Interviewer: The target is a cupin domain-containing protein from an Actinomycetes bacterium: MTSYRLVDAADFEGRRKPVARELGARAVKLNQFDSQPGQGGHEHDERESGQEEVYVALRGSGVLRVDGEEVPLEPGRYVLVEPEATRQVVAGPEGLSYAVVGAVVESGS

The starting binder is a nanobody: QVQLAESGGGLVQAGGSLRLSCAASGRTSTLVVMGWFRQAPGKERDFVAGILVSSPLKYYADSVKGRFTITRDNYKNTLYLQMDSLKPEDTAVYYCKGWRVIDEDGDTDDVWGQGTLVTVSS

Modelled complex:
């Protein structure tokens, strides 16, 4: 019995790394993405899940597009995106390693 | 296919300026990112500056911020690097690099130019 679990980014293959799922987290969503230059995720929202998300750059740089607005994404910047906003990340010229931390927005919490 | 051709390299004294050009030809509409890299003798190829083609955002290595300016002429499909306040440590072969979309999943591959030599004498 241990009070913690760990995983390294190197334990995953591919662009999307479902970190929280591999750790067995029950309440926190966390995915890491390691994107090549120009590579992006799909444009989407989180209306159905009801999740708010915080985007965090780990290395490199890129842009987070939110409802048509471009927000530079770079280490040291944190961006909260509301569930209903349409968003897409696109990696810049050095690539982008970033994490997305999510949780369901609960009324009256 | 996309081809990249650099020009504008040469010999310049420290403190001087040069402008590099990178002409893109072929299926240039597939380009999503363009940038400049440089390789000094005995060193690895390092990022200098880059852009997302459809964005006003520009990216610079810390070592060149405030001295170098990247621009793109969308009409001519040409990427430029204005290099001011040049230092001997800027001496390198400068490469233009492009990334193009290869499928609907957003995967990319890259293409390099041939390189252009910049020599900065003290």
């Amino acid at each position: 019995m241990t009070s913690y679990r760990l995983v390294d980014a190197a334990d995953f293959e591919g662009r999307r790394k479902p970190v929280a799922r591999e750790l067995g987290a029950r309440a926190v969503k966390l995915n890491q993405f390691d994107s090549q230059p120009g590579q992006g995720g799909h444009e989407h929202d989180e209306r159905e899940s009801g999740q708010e998300e915080v985007y965090v750059a780990l290395r490199g740089s890129g842009v987070l597009r939110v409802d048509g607005e471009e927000v530079p994404l770079e280490p040291g910047r944190y961006v909260l995106v509301e569930p209903e906003a349409t968003r897409q990340v696109v990696a810049g010229p050095e690539g982008l390693s970033y994490a997305v931390v999510g949780a369901v927005v609960e009324s009256g919490s | 296919q996309v081809q990249l051709a650099e020009s504008g390299g040469g010999l310049v004294q420290a403190g001087g300026s040069l402008r590099l050009s990178c002409a893109a030809s072929g299926r240039t509409s597939t380009l999503v990112v363009m940038g400049w890299f440089r390789q000094a003798p005995g060193k690895e190829r390092d990022f200098v500056a880059g852009i997302l083609v459809s964005s006003p955002l520009k990216y610079y290595a810390d070592s060149v911020k405030g001295r170098f300016t990247i621009t793109r002429d969308n009409y001519k499909n040409t990427l430029y690097l204005q290099m001011d306040s040049l230092k001997p440590e800027d001496t390198a072969v400068y490469y233009c690099k492009g990334w193009r979309v290869i499928d609907e999943d957003g995967d990319t591959d890259d293409v390099w130019g041939q390189g252009t030599l910049v020599t900065v004498s003290s």

Where do they meet?

Designer: The binder's CDR2 lies against target strand residues including Val63, Arg65 and Glu70. CDR1 and CDR3 reach the target loop from Pro37 to Gln39, while binder Val33, Phe47 and Tyr59 gather around target Pro93. Numbering is sequential along each chain, with no antibody scheme.

Structures and outcomes alike are computed, not measured, with each effect drawn from comparing predicted complexes. Each variant is built on, and compared with, the best design so far, called the reference.

Interviewer: Binder Ser54 hydrogen-bonds to target Arg65. If we introduce S54D, what happens to binding?

Designer: Predicted binding increases, and this becomes the reference. Aspartate forms a salt bridge with Arg65, and that pairing of opposite charges plausibly helps in this pose.

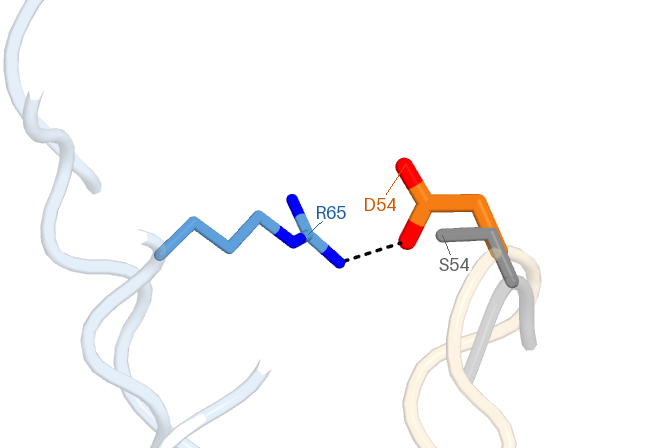
S54D beside target Arg65, with the old side chain in gray, the new one in orange and target residues in blue. Dashes in these pictures mark polar contacts in a single prediction; the discussion ignores those that don't recur across predictions.

Interviewer: Leu52 rests on target Val63 and Val90. Is it true, as my colleague thinks, that L52I binds more poorly?

Designer: No, it is predicted to bind more strongly, and we keep it. Isoleucine retains both valines and adds target Gly92. Branching closer to the backbone probably fits this hydrophobic patch better.

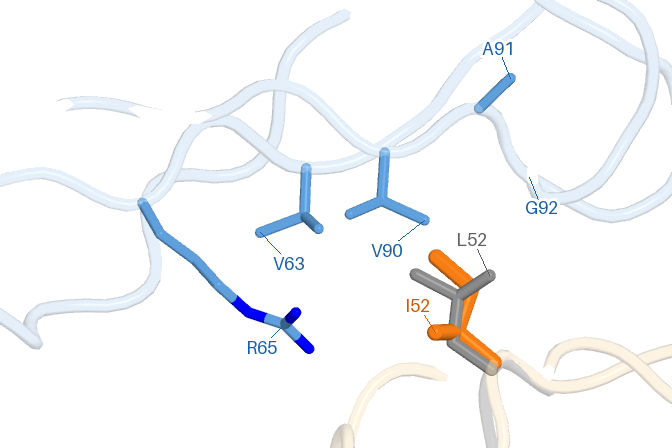
L52I with target Val63, Val90 and Gly92.

Interviewer: Val33 in CDR1 touches target Pro37 and Pro93. Which way does binding move with V33A?

Designer: Sharply downward in the prediction, so valine stays. The alanine variant has no reliable pose, which leaves its contacts unknown. Valine may supply needed bulk between the two prolines.

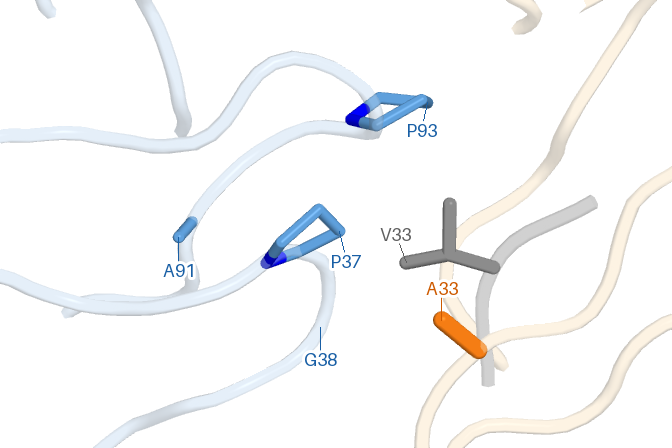
V33A with target Pro37 and Pro93.

Interviewer: Ser55 hydrogen-bonds to target Glu70. Does S55T lose affinity?

Designer: No, predicted affinity is preserved, and the reference stands. Threonine leans on Glu70 without the hydrogen bond, while Ile52 trades target Val90 for Gly62 and Thr108 picks up target Gly38. That bond appears replaceable.

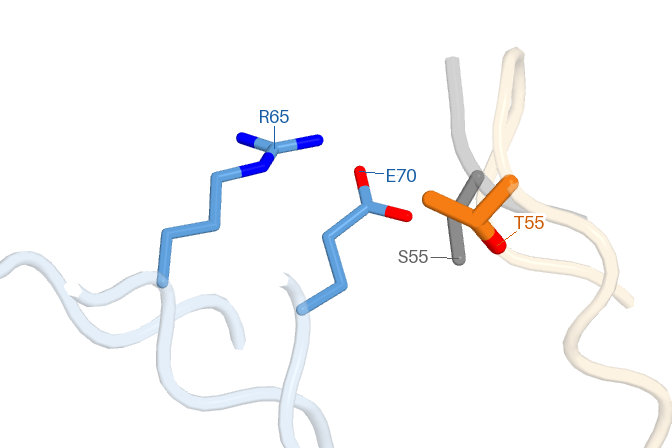
S55T with target Arg65 and Glu70.

Interviewer: Ile51 only grazes target Pro93. Up, down or flat for I51L?

Designer: Flat, as modelled, so it isn't adopted. Leucine is just as remote from Pro93, and probably neither side chain contributes much.

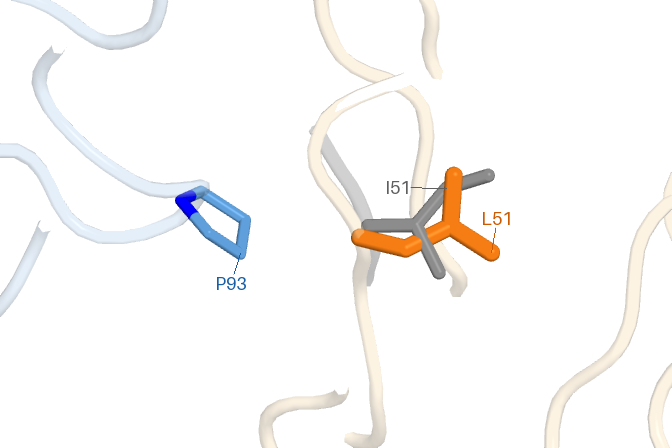
I51L near target Pro93.

Interviewer: Back to Ser55 and its bond to target Glu70. How does S55Q affect affinity?

Designer: Predicted affinity decreases, so serine remains. Glutamine still bonds to Glu70, and packs against it and target Val63. However, binder Leu57 loses Val63, and Tyr59 loses its hydrogen bond to the backbone of target Gly62. The longer side chain seems to displace its neighbors.

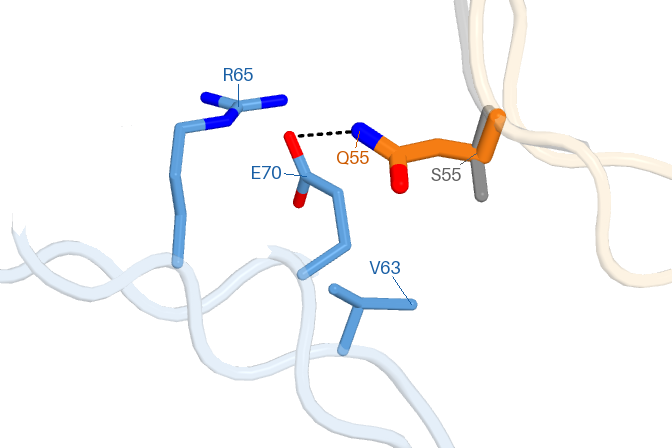
S55Q with target Val63, Arg65 and Glu70.

Interviewer: Glu104 in CDR3 has no stable contact with the target. What happens if we introduce E104P?

Designer: Computed binding increases, giving a new reference. Proline sits against target Gly41 and His42 and makes a backbone-to-backbone hydrogen bond with Gly41. Binder Val101 now meets target Gly38, Asp105 bonds to His42, and the Gly106 backbone bonds to Gln39, although Thr108 releases the backbone of target Pro37. Proline restricts backbone rotation, so it may hold CDR3 in a shape matching this glycine-rich loop.

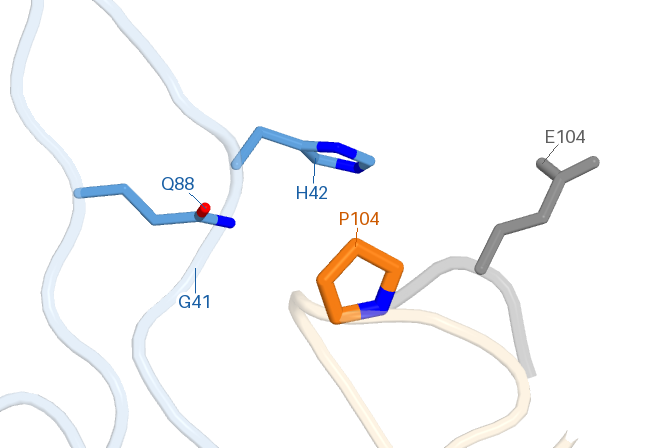
E104P with target Gly41 and His42, the old binder laid onto the new pose.

Interviewer: Now pair I51L, at the fringe of target Pro93, with P104V, replacing the proline on target Gly41 and His42. Is my colleague right to expect poorer binding?

Designer: Yes, the prediction agrees, and neither is kept. Leu51 remains marginal and Val104 only brushes His42. The contacts gained by Val101, Asp105 and Gly106 disappear, while Thr108 regains its old bond. Since I51L alone is neutral, losing proline is the likely cause.

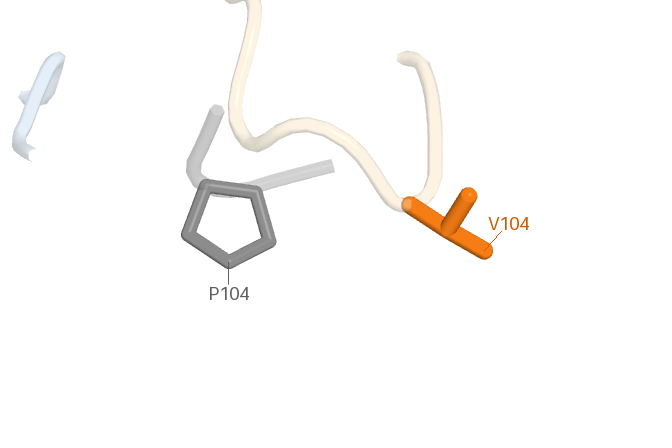
P104V, with the old binder laid onto the new pose and no target residue close enough to draw.

Interviewer: Pro56 lies against target Glu70, and Asp107 has no steady partner in this reference. Which direction for P56T with D107E?

Designer: Upward, by prediction, and both are carried forward. Thr56 hydrogen-bonds to Glu70 through its side chain and its backbone, using a hydroxyl and an amide hydrogen that proline lacks. The Asp54 backbone gains a bond to target Arg65, while Glu107 just skims target Gln39. The contacts point toward threonine, but neither mutation is isolated.

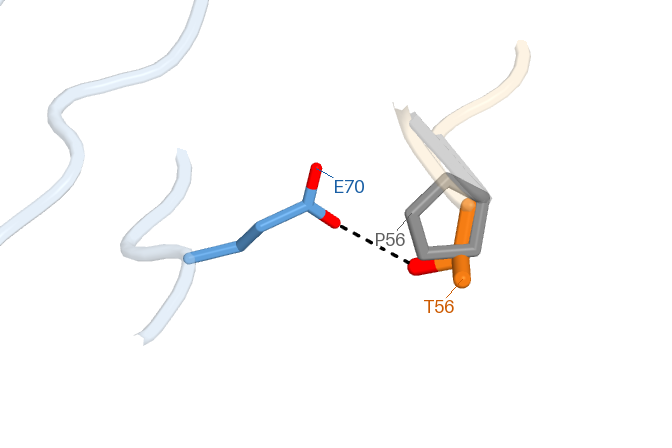
P56T with target Glu70.

Interviewer: So Asp54 now holds target Arg65 through its backbone. Does D54E lose affinity?

Designer: No, modelled affinity holds level, and aspartate stays. Glutamate makes the same backbone bond, which presumably explains why extra length matters little.

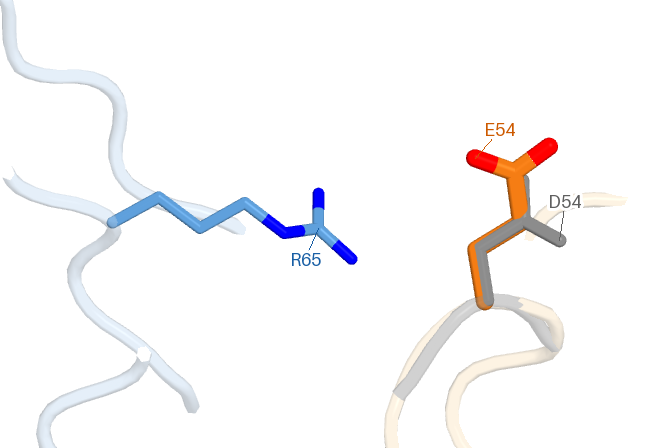
D54E with target Arg65.

Interviewer: And D54R, reversing the charge at that same backbone contact: up, down or flat?

Designer: Predicted flat, leaving the reference unchanged. The backbone bond to target Arg65 survives. Whatever the salt bridge offered earlier, this reference doesn't seem to depend on a negative charge here.

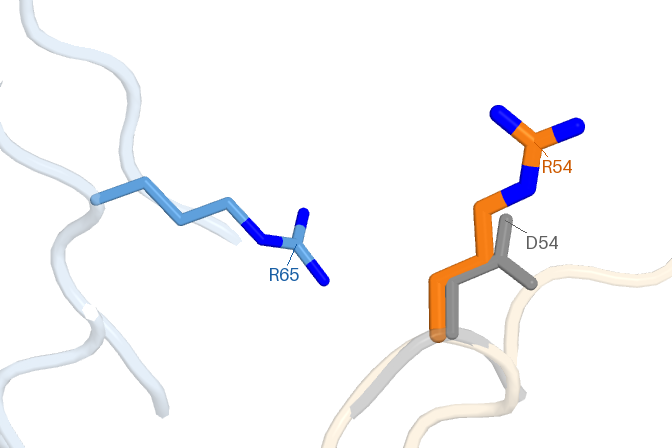
D54R with target Arg65.

Interviewer: Val33 sits between target Pro37 and Pro93, and Leu57 covers target Val63 and Pro72. What is the effect of V33M with L57M?

Designer: Predicted affinity decreases greatly, and both are dropped. The methionines keep those partners, with Met33 adding target Gly92. The Val53 backbone gains a bond to target Arg65, but Phe47 loses target Glu94, Ile52 loses Gly92, and Tyr59 swaps target Ser61 for Gly92. Longer side chains may disturb the shared packing, though neither can be singled out.

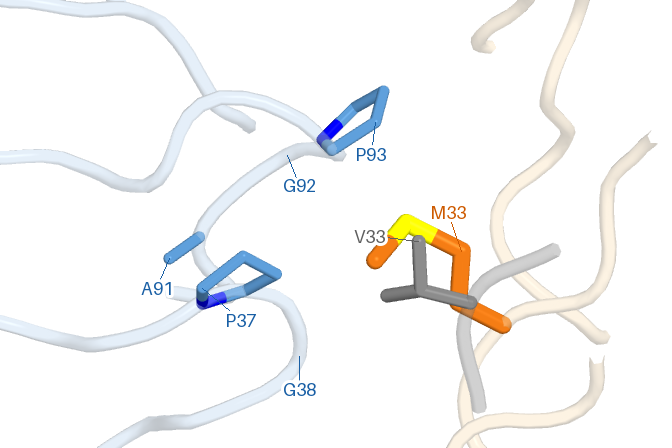
V33M with target Pro37, Gly92 and Pro93.

Interviewer: Suppose we introduce L57F over target Val63 and Pro72, together with D103F, where aspartate hardly reaches target His42. What happens?

Designer: Binding is expected to decrease, so the reference stands. Phe57 adds target Glu70 to its partners, and Phe103 finds no lasting contact. Asp54 loses its bond to target Arg65, and Pro104 loses its packing on target Gly41 and a backbone bond it has in this reference to Gly40. Both binder loops seem unsettled, and either ring could be responsible.

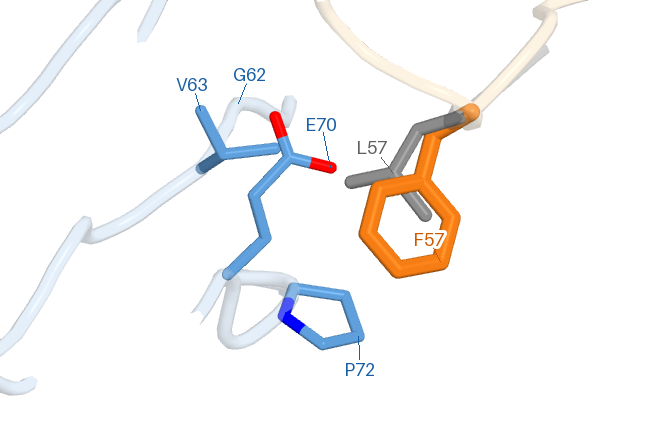
L57F with target Val63, Glu70 and Pro72.

Interviewer: Ile52 contacts target Val63, Val90 and Gly92. My colleague thinks I52F binds more poorly. Your opinion?

Designer: Yes, far more poorly in the prediction, so isoleucine stays. The ring adds target Gly62 and Ala91, and Thr108 gains contacts with target Pro37 and Gly38. Yet binder Val33 loses Pro37, and the backbone bonds from Asp54 to target Arg65 and Thr56 to target Glu70 break. The ring probably wedges CDR2 out of position despite touching more of the target.

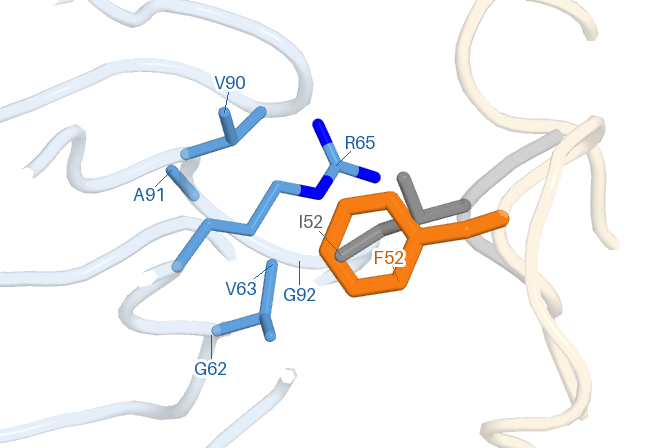
I52F with target Gly62, Val63, Val90, Ala91 and Gly92.

Interviewer: The Gly106 backbone bonds to target Gln39. In which direction does G106S shift binding?

Designer: There is no clear predicted shift, and glycine remains. Serine preserves the backbone bond, suggesting room for a small side chain.

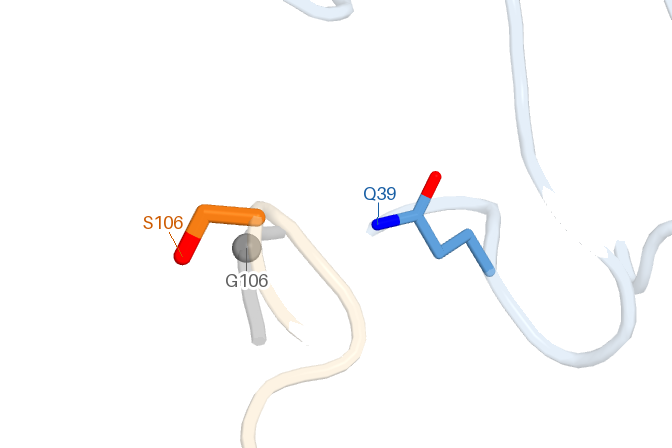
G106S with target Gln39.

Interviewer: Asp54 has its backbone bond to target Arg65. Asp105 now forms a salt bridge with target Arg15 and a hydrogen bond with His42. Does D54T with D105G lose affinity?

Designer: Yes, a large loss is predicted, and neither is kept. Thr54 retains the backbone bond and adds a side-chain bond to Arg65. Gly105 has no stable partner, and Pro104 loses its hold on target Gly40 and Gly41. Given the tolerance at position 54, I suspect the missing Asp105 carboxylate and a looser loop, but the pair doesn't prove it.

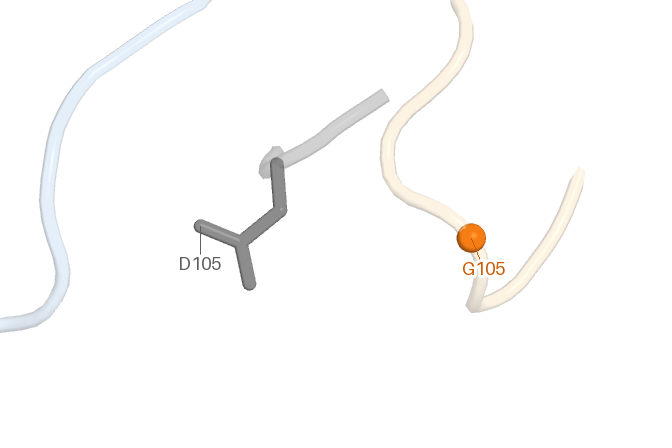
D105G, with the old binder laid onto the new pose and no target residue close enough to draw.

Interviewer: Take V33A, between target Pro37 and Pro93, with P104E, at the contact with target Gly40, Gly41 and His42. Up, down or flat?

Designer: Far down, as computed, so the reference holds. Ala33 merely grazes target Gly38, and Glu104 is disengaged. Ile52 picks up target Ala91, but Val101 loses Gly38, and Asp105 loses target Arg15 and His42. Both mutations probably hurt, since each compares poorly in an earlier single change.

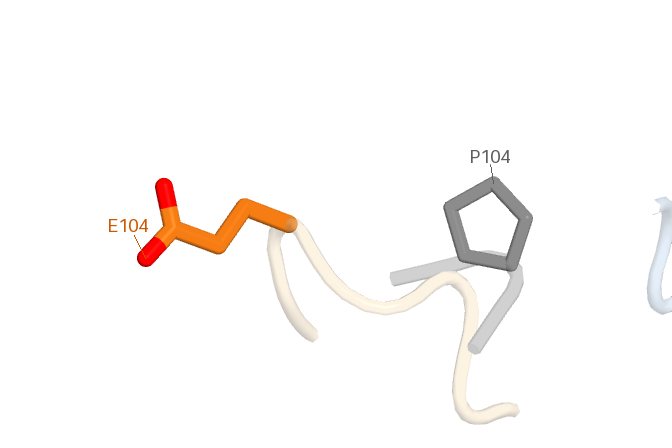
P104E, with the old binder laid onto the new pose and no target residue close enough to draw.

Interviewer: Val101 rests on target Gly38. How would you evaluate V101P?

Designer: Predicted affinity decreases, and valine stays. Proline scarcely reaches Gly38. Pro104 loses its bond to target Gly40, Asp105 its bond to target His42, and Thr108 its packing against target Gln39. A backbone constraint here may bend CDR3 away from the shape it needs.

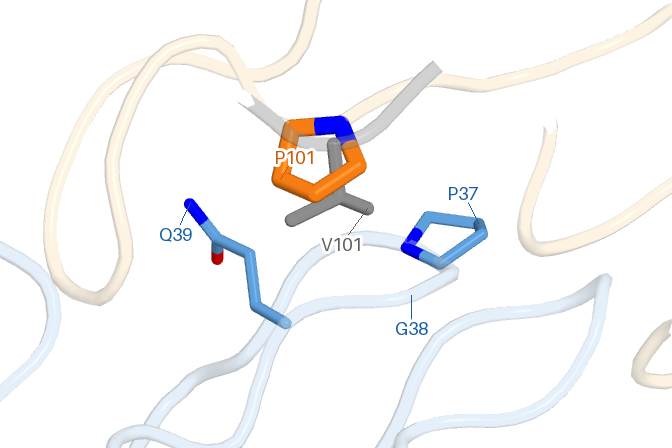
V101P with target Pro37, Gly38 and Gln39.

Interviewer: Which design comes out best overall?

Designer: The one carrying L52I, S54D, P56T, E104P and D107E. It is predicted to bind far better than the start, with a confidently modelled interface. Its sequence is: QVQLAESGGGLVQAGGSLRLSCAASGRTSTLVVMGWFRQAPGKERDFVAGIIVDSTLKYYADSVKGRFTITRDNYKNTLYLQMDSLKPEDTAVYYCKGWRVIDPDGETDDVWGQGTLVTVSS

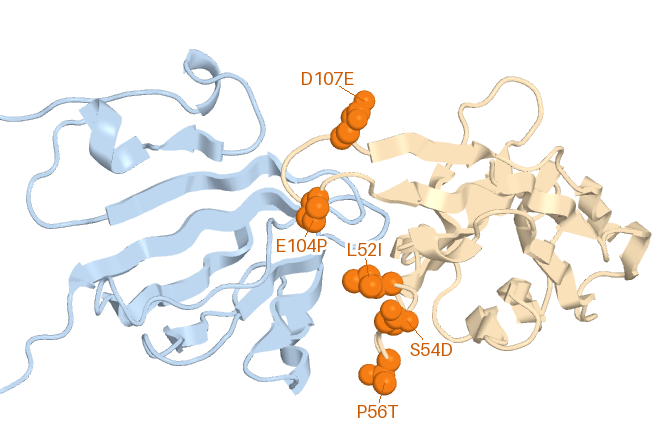
The whole final complex, with the target in pale blue, the binder in pale orange and side chains that differ from the start as orange spheres.

Interviewer: What does this target want from a binder?

Designer: The predictions favor compact, branched hydrophobic side chains at the center: Val33 between target Pro37 and Pro93, and Ile52 on target Val63, Val90 and Gly92. Binder Phe47, Tyr59 and Trp99 also surround Pro93, though none is varied here.

In CDR2, they favor a small residue at 55, with Thr56 bonding to target Glu70 and Leu57 covering target Val63 and Pro72. Position 54 ends up holding target Arg65 through its backbone and accepts either charge. In CDR3, they favor Val101 against target Gly38, proline at 104 against the target's Gly40 to His42, and probably an aspartate at 105 for target Arg15 and His42.

They argue against shrinking Val33, an aromatic ring at 52, glutamine at 55, proline at 101 and removing proline from 104. Larger or longer replacements at 33 and 57 also fare poorly, though only in pairs. Extra contacts at one position tend not to pay when its neighbors lose theirs.